A Minibinder for Cytochrome C from Alphaproteobacteria

The target was cytochrome C: MKTLLTLIGLLMGFAMTQASAVELKPDDKATIAKGKSVYKSQCAACHGFRLRGQRNWRVRKPDGKLPAPPHDKSGHTWHHSSKQLFELTKFGPKALIGGNYQTDMPGYKDILSDEEIIAVLSYIKSTWPQKIRERHDAVDHKH

The starting binder was: MESRYREYYERLERYARERDERALYRLFDEFLDEVGGDYEAKREGARRFRRAARRFGDARIRALIDSFVLSLFQI

A model of the two together, with the target as the first chain:
């Protein structure tokens, strides 16, 4: 009389994606200071120290790629949810869209930590006028 | 999914036929606001926008629409 304990080998393939909600912190001074430093070192050469992007950014260059867009209110950064901004920054547009997407924007997975990516996106958001922040918050609420 | 964006695609076709570039730029901003971070909607939008450009746009309108499609995932 004793027990055969069955191994319950429920090896759950956890479909626990690392689906944590990405939360930007555009009002946290320490996060913004870190984010500004990351922006200067990793982003500003293409997107401008004043977040204004490159000239004619809506028009493809002769090589077929778009110039780096603004990260201020005049660009499209605030049209993307915080989660999408994080994923596009970490993995790069080519990896997420696939195949033939032509871009000069790299993925930062091997250059920046997740915390540094959140920090730089938080810095960018901190520069937006209140109306633009509210529109971006609404995008996050939908998505 | 289709009905949510049908009005945008109907406007796209109309503005492409009319060569109304200002209306196209307004439509692009509105579509971006609506799709947000929805990757599936962006991919379907890219297919539909390219299709309309080929059917109804001239060379300049096709180039304008192709640039917008490229920008859907740009940051």
């Amino acid at each position: 009389m004793k027990t055969l304990l069955t191994l319950i080998g429920l090896l759950m393939g956890f479909a626990m994606t690392q689906a944590s909600a990405v939360e930007l912190k555009p009002d946290d001074k320490a996060t913004i200071a870190k984010g500004k430093s990351v922006y200067k070192s990793q982003c500003a050469a293409c997107h401008g120290f004043r977040l204004r992007g490159q000239r004619n950014w809506r028009v493809r260059k002769p090589d077929g790629k778009l110039p780096a867009p603004p990260h201020d209110k005049s660009g499209h950064t605030w049209h993307h949810s915080s989660k999408q901004l994080f994923e596009l920054t970490k993995f790069g547009p080519k990896a997420l869209i696939g195949g033939n997407y032509q871009t000069d924007m790299p993925g930062y997975k091997d250059i920046l930590s997740d915390e540094e990516i959140i920090a730089v996106l938080s810095y960018i958001k901190s520069t937006w006028p209140q109306k633009i922040r509210e529109r971006h918050d609404a995008v996050d609420h939908k998505h | 999914m289709e009905s949510r964006y049908r009005e945008y695609y109907e406007r796209l076709e109309r503005y492409a036929r009319e060569r109304d570039e200002r209306a196209l730029y307004r439509l692009f901003d509105e579509f971006l606001d609506e799709v947000g971070g929805d990757y599936e909607a962006k991919r379907e939008g890219a297919r539909r926008f390219r299709r309309a450009a080929r059917r109804f746009g001239d060379a300049r309108i096709r180039a304008l629409i192709d640039s917008f499609v490229l920008s859907l995932f740009q940051i």

Every structure here, and every gain, loss or tie, was a computational estimate rather than a measurement.

1. We began with Leu70Phe. The binder's Leu70 lay against the target's Arg60, Leu66 and Tyr101. Here's what the edit did to predicted affinity: it left it about unchanged. Phenylalanine kept the same partners and the backbone hydrogen bond to Tyr101, suggesting room for either large hydrophobic side chain. The starting binder remained the parent sequence, meaning the best so far.

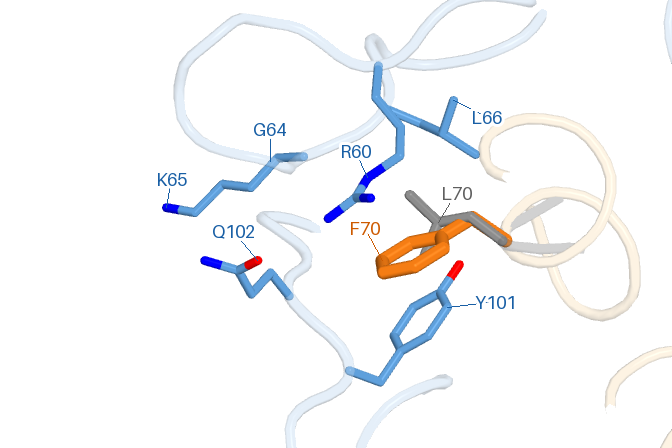
Leu70Phe near Arg60, Leu66 and Tyr101, with the old side chain gray, the new one orange and target residues blue. In every panel, a dashed line is a polar contact in that particular model; some don't hold up in repeat predictions, and the text doesn't count them.

2. Next came Tyr39Leu/Ser67Asp. Tyr39 rested on the target's Gln84 and hydrogen-bonded to its Glu87, while Ser67 only grazed its Arg58, Arg60 and Leu66. Versus the parent sequence, this design was predicted to be the stronger binder, and it became the new parent. Leu39 made little contact, but Asp67 formed a salt bridge with Arg60. That charge pairing plausibly helped, though neither edit was tested alone.

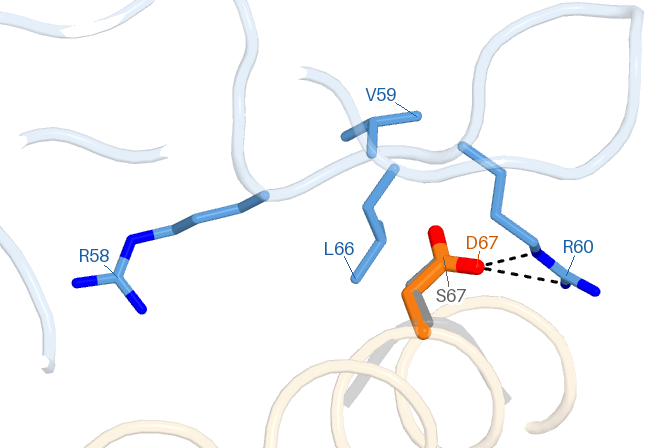
Ser67Asp with the target's Arg58, Val59, Arg60 and Leu66.

3. The binder was then changed by Lys42Glu/Ser71Pro. Lys42 hydrogen-bonded to the target's His80, and Ser71 brushed its Leu66 and His76. What followed for predicted binding was a large impairment. The design could not be placed reliably on the target. Either reversing a charge or putting proline into a helix might have been responsible.

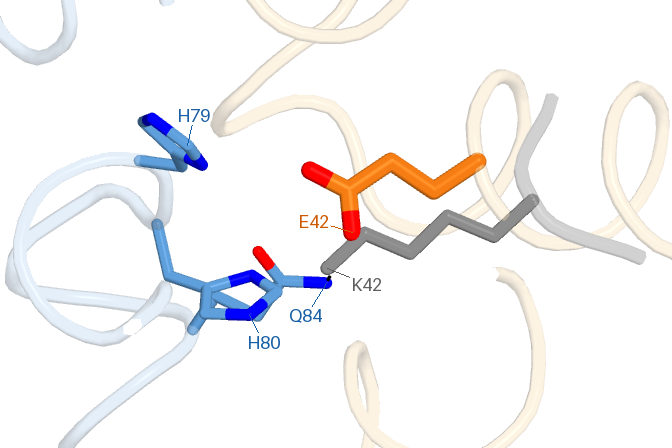
Lys42Glu with the target's His79, His80 and Gln84.

4. In Leu39Lys/Phe73Glu, the original leucine lightly touched the target's Gln84 and Leu96, and the phenylalanine sat against its Ile97 and Tyr101. Here the modelled affinity fell. Lys39 only skimmed the target's His143, and Glu73 kept Ile97 but lost Tyr101. A carboxylate probably suited that hydrophobic patch poorly, although both edits may have contributed.

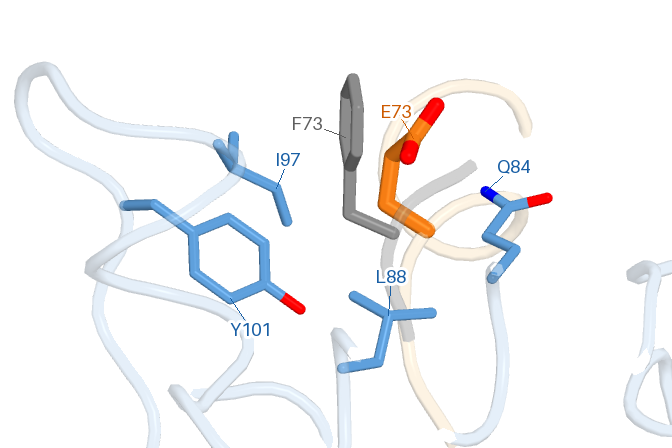
Phe73Glu with the target's Gln84, Leu88, Ile97 and Tyr101.

5. Asp33Ser/Glu34Lys replaced two acids. Asp33 formed a salt bridge with the target's Arg135 and hydrogen bonds with its His79 and Lys142; Glu34 paired with Lys142 and bonded to His143. This design was predicted to bind about as well as the parent sequence, which stayed. Ser33 made only faint contacts and Lys34 no lasting ones, so those salt bridges seemed dispensable.

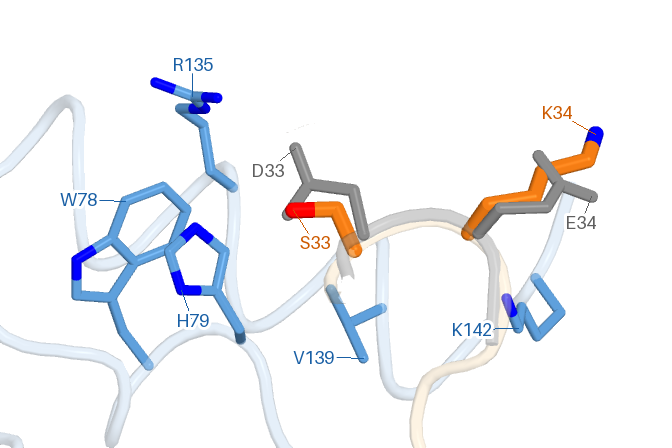
Asp33Ser/Glu34Lys with the target's Trp78, His79, Arg135 and Lys142.

6. The single edit Phe73Asn replaced the ring lying on the target's Ile97 and Tyr101. The computed result was impaired binding. Asn73 still touched Ile97 and hydrogen-bonded to the target's Gln84, but it lost Tyr101, as glutamate had. Apparently a new hydrogen bond could not make up for the aromatic packing.

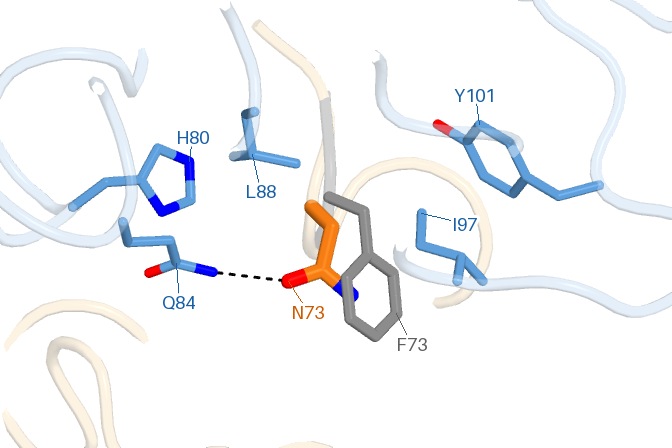
Phe73Asn with the target's Gln84, Ile97 and Tyr101.

7. Ile75Gln altered the binder's C-terminal residue, which nestled among the target's Leu85, Leu88 and Met105. Here's what it did to predicted affinity: it lowered it. Gln75 kept Leu88 and hydrogen-bonded to the target's Thr89, but lost the other two partners. This greasy pocket probably preferred a hydrocarbon to an amide.

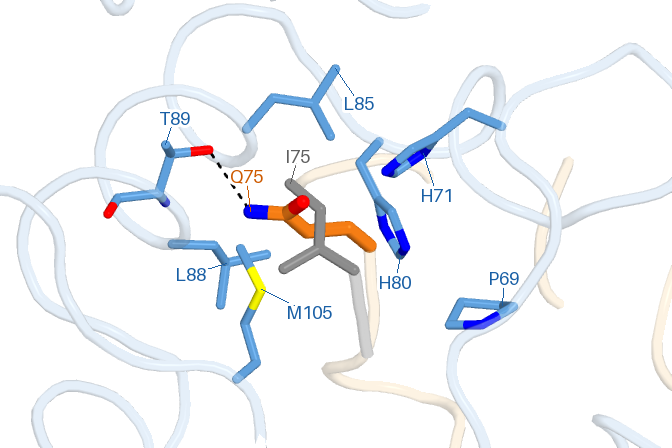
Ile75Gln with the target's Leu85, Leu88, Thr89 and Met105.

8. Leu70Val returned to the leucine set against the target's Arg60, Leu66 and Tyr101. Versus the parent sequence, this was predicted to be a far weaker binder. Val70 still touched Leu66 and Tyr101, but lost Arg60 and the backbone hydrogen bond to Tyr101. Since phenylalanine had been tolerated, valine was probably too short, and its branching may also have suited the helix less well.

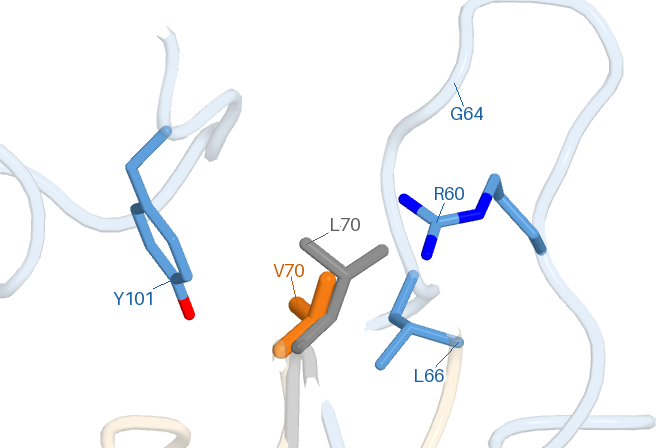
Leu70Val with the target's Arg60, Leu66 and Tyr101.

9. The binder was changed by Asp38Tyr/Asp67Pro. Asp38 grazed the target's Gln84 and His143, and Asp67 held the salt bridge to its Arg60. What followed in the prediction was impairment. Tyr38 gained packing on His143 and a hydrogen bond to the target's Lys142 backbone, while Pro67 merely brushed the target's Arg58. Losing the bridge or distorting the helix may have outweighed those gains.

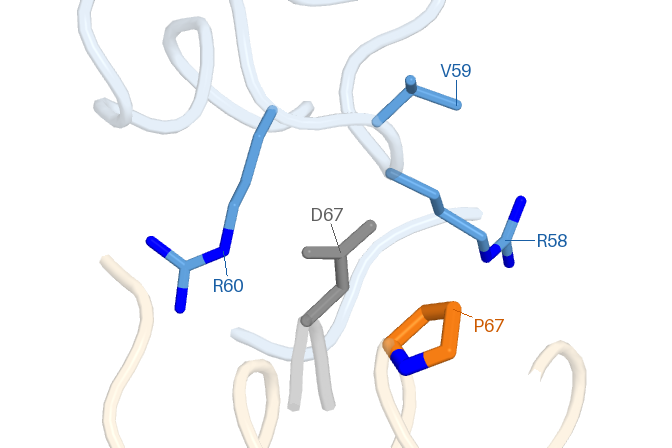
Asp67Pro with the target's Arg58, Val59 and Arg60.

10. With Asp33Gln/Ala63Val, we revisited the aspartate bonded to the target's His79, Arg135 and Lys142, along with an alanine at the fringe of its Arg60. Expected affinity stayed about level, and the parent sequence was kept. Gln33 leaned on the target's Trp78 and His79, and Val63 remained peripheral. Again, position 33 seemed not to need its charge.

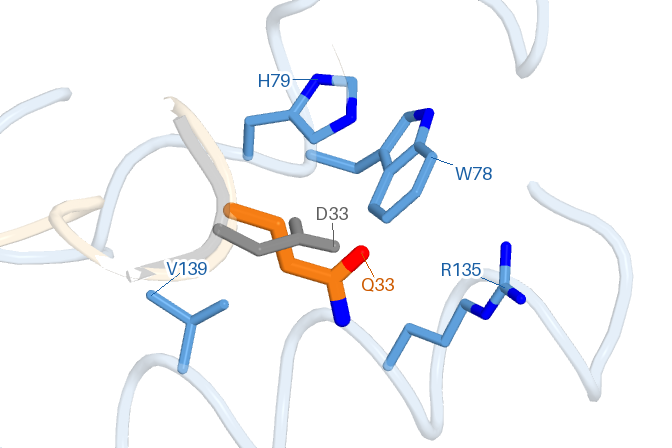
Asp33Gln with the target's Trp78, His79, Arg135 and Val139.

11. Gly36Tyr replaced a loop glycine in light contact with the target's His79, His80, Ser81, Val139 and His143. Compared with the parent sequence, the design was modelled as a much weaker binder. Tyr36 packed against the target's Trp78, His79 and Val139, so those contacts did not explain the loss. Perhaps the bulky ring forced the loop or the whole binder to shift.

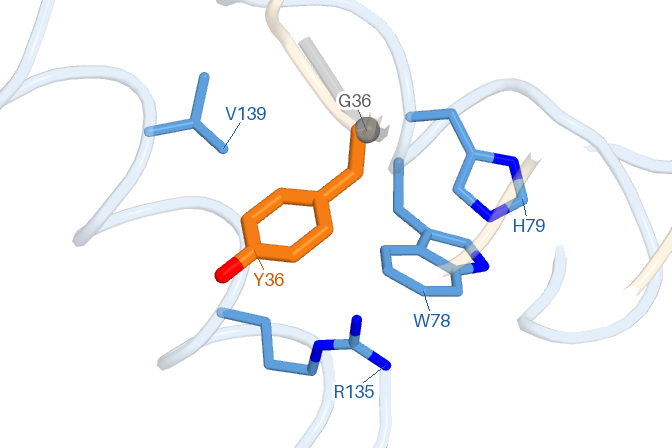
Gly36Tyr with the target's Trp78, His79 and Val139, the old binder laid onto the new pose.

12. The next pair was Phe28His/Asp66Leu. Phe28 had no steady partner on the target, and Asp66 scarcely reached the target's Arg60. Predicted binding was enhanced, and this design became the parent sequence. Both new side chains stayed marginal, offering no clear explanation. Elsewhere, the binder's Asp29, Ala63 and Gln74 gained polar bonds to the target's Arg58, Arg60 and Trp57, respectively, so the effect may have been indirect.

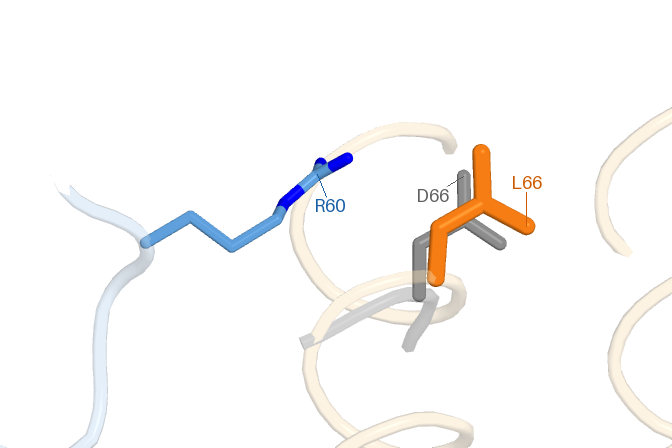
The binder's Asp66Leu beside the target's Arg60.

13. In Leu39Gly/Gln74Leu, the original Leu39 just brushed the target's Gln84. Gln74 lay against the target's Trp57, Leu66 and Pro69, with hydrogen bonds to its Trp57, Pro67 and His80. Here the predicted affinity dropped sharply, and no dependable binding arrangement emerged. Leucine could not supply glutamine's side-chain hydrogen bonds, and glycine may have loosened the helix; the two effects could not be separated.

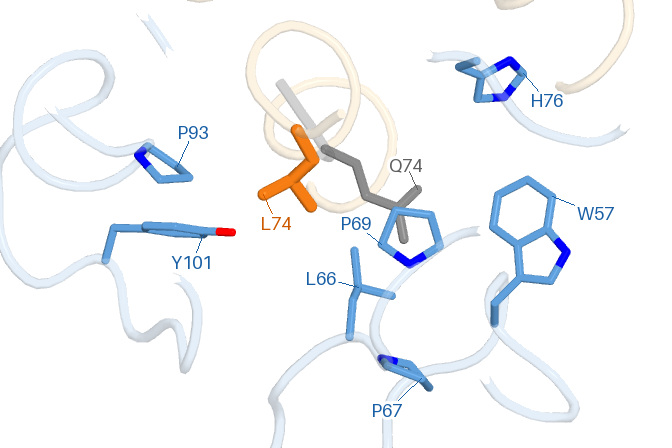
Gln74Leu with the target's Trp57, Leu66, Pro67 and Pro69.

14. Gly36Ala returned to the glycine skimming the target's His79, Val139, His143 and their neighbors. Versus the parent sequence, it was predicted to be the stronger binder, and it was carried forward. Ala36 rested on His79, and its backbone bonded to His143. The binder's Gly37 gained hydrogen bonds to both histidines, though Val35 lost its bond to His143 and Gln74 let go of the target's Trp57. A methyl group probably settled the loop where a tyrosine ring had been too large.

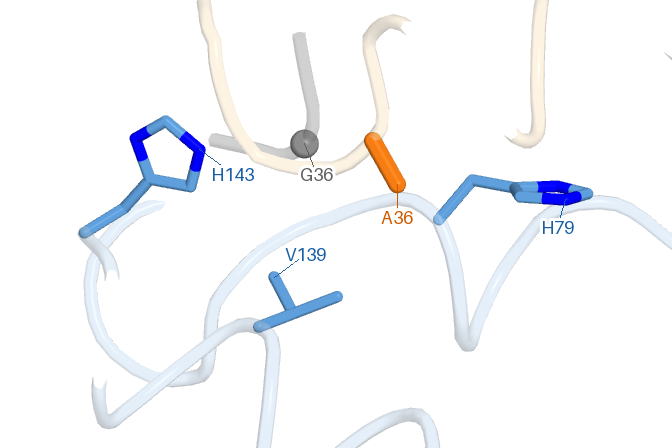
Gly36Ala with the target's His79, Val139 and His143.

15. The binder was changed by Lys42Thr/Asp67Gln. Lys42 hydrogen-bonded to the target's His79 backbone and His80, while Asp67 touched its Val59 and paired with its Arg60. What followed for modelled binding was severe impairment. Thr42 lost both bonds, and Gln67 traded the salt bridge for hydrogen bonds to the target's Arg58 and Arg60 backbone. The binder's Phe73 also left the target's Tyr101. Lysine's reach, aspartate's charge or both probably mattered.

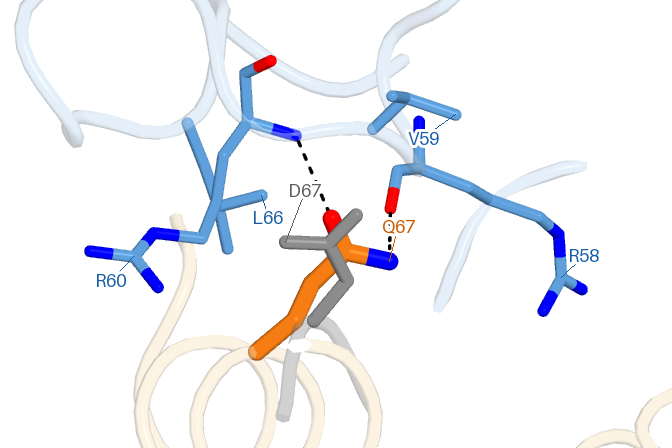
Asp67Gln with the target's Arg58, Val59 and Arg60.

16. Asp29Leu/Arg43Tyr replaced an aspartate salt-bridged to the target's Arg58 and an arginine that grazed its Leu96. Predicted affinity fell steeply, and the complex could not be modelled with confidence. Removing the acid opposite Arg58 was a plausible cause, but the tyrosine could also have been responsible.

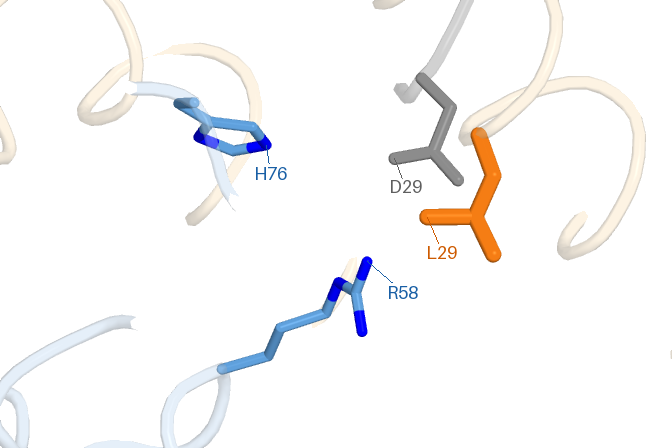
Asp29Leu with the target's Arg58 and His76.

The best design overall came from step 14 and carried Phe28His/Gly36Ala/Tyr39Leu/Asp66Leu/Ser67Asp. It had a confidently modelled interface and was predicted to bind far better than the starting binder.

Its sequence was: MESRYREYYERLERYARERDERALYRLHDEFLDEVAGDLEAKREGARRFRRAARRFGDARIRALILDFVLSLFQI

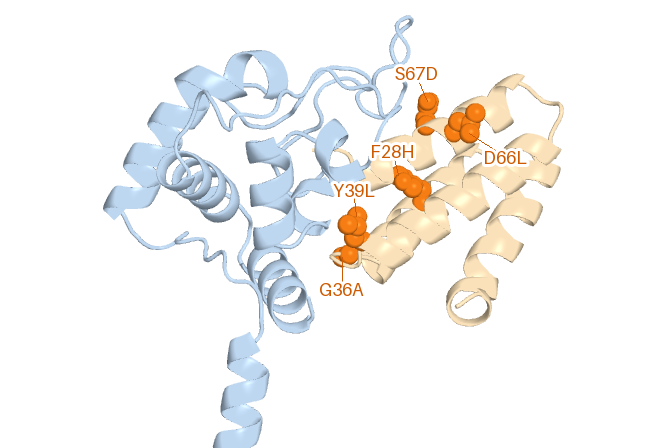
The final complex, with the target pale blue, the binder pale orange and side chains that differ from the start as orange spheres.

So what did this target want? The predictions favored a hydrophobic C-terminal end on the binder: leucine or phenylalanine at 70 against the target's Arg60, Leu66 and Tyr101, phenylalanine at 73 against its Ile97 and Tyr101, and isoleucine at 75 against its Leu85 and Leu88. They also favored a small alanine at binder position 36, beside the target's His79.

On evidence from paired edits only, they favored the binder's Asp29 and Asp67 opposite the target's Arg58 and Arg60, with its Lys42 and Gln74 hydrogen-bonding around the target's His80. Binder positions 33, 34 and 63 looked forgiving. The things to avoid, by these predictions, were a short side chain at 70, polar ones at 73 or 75, a bulky ring at 36 and, less certainly, proline in the last helix.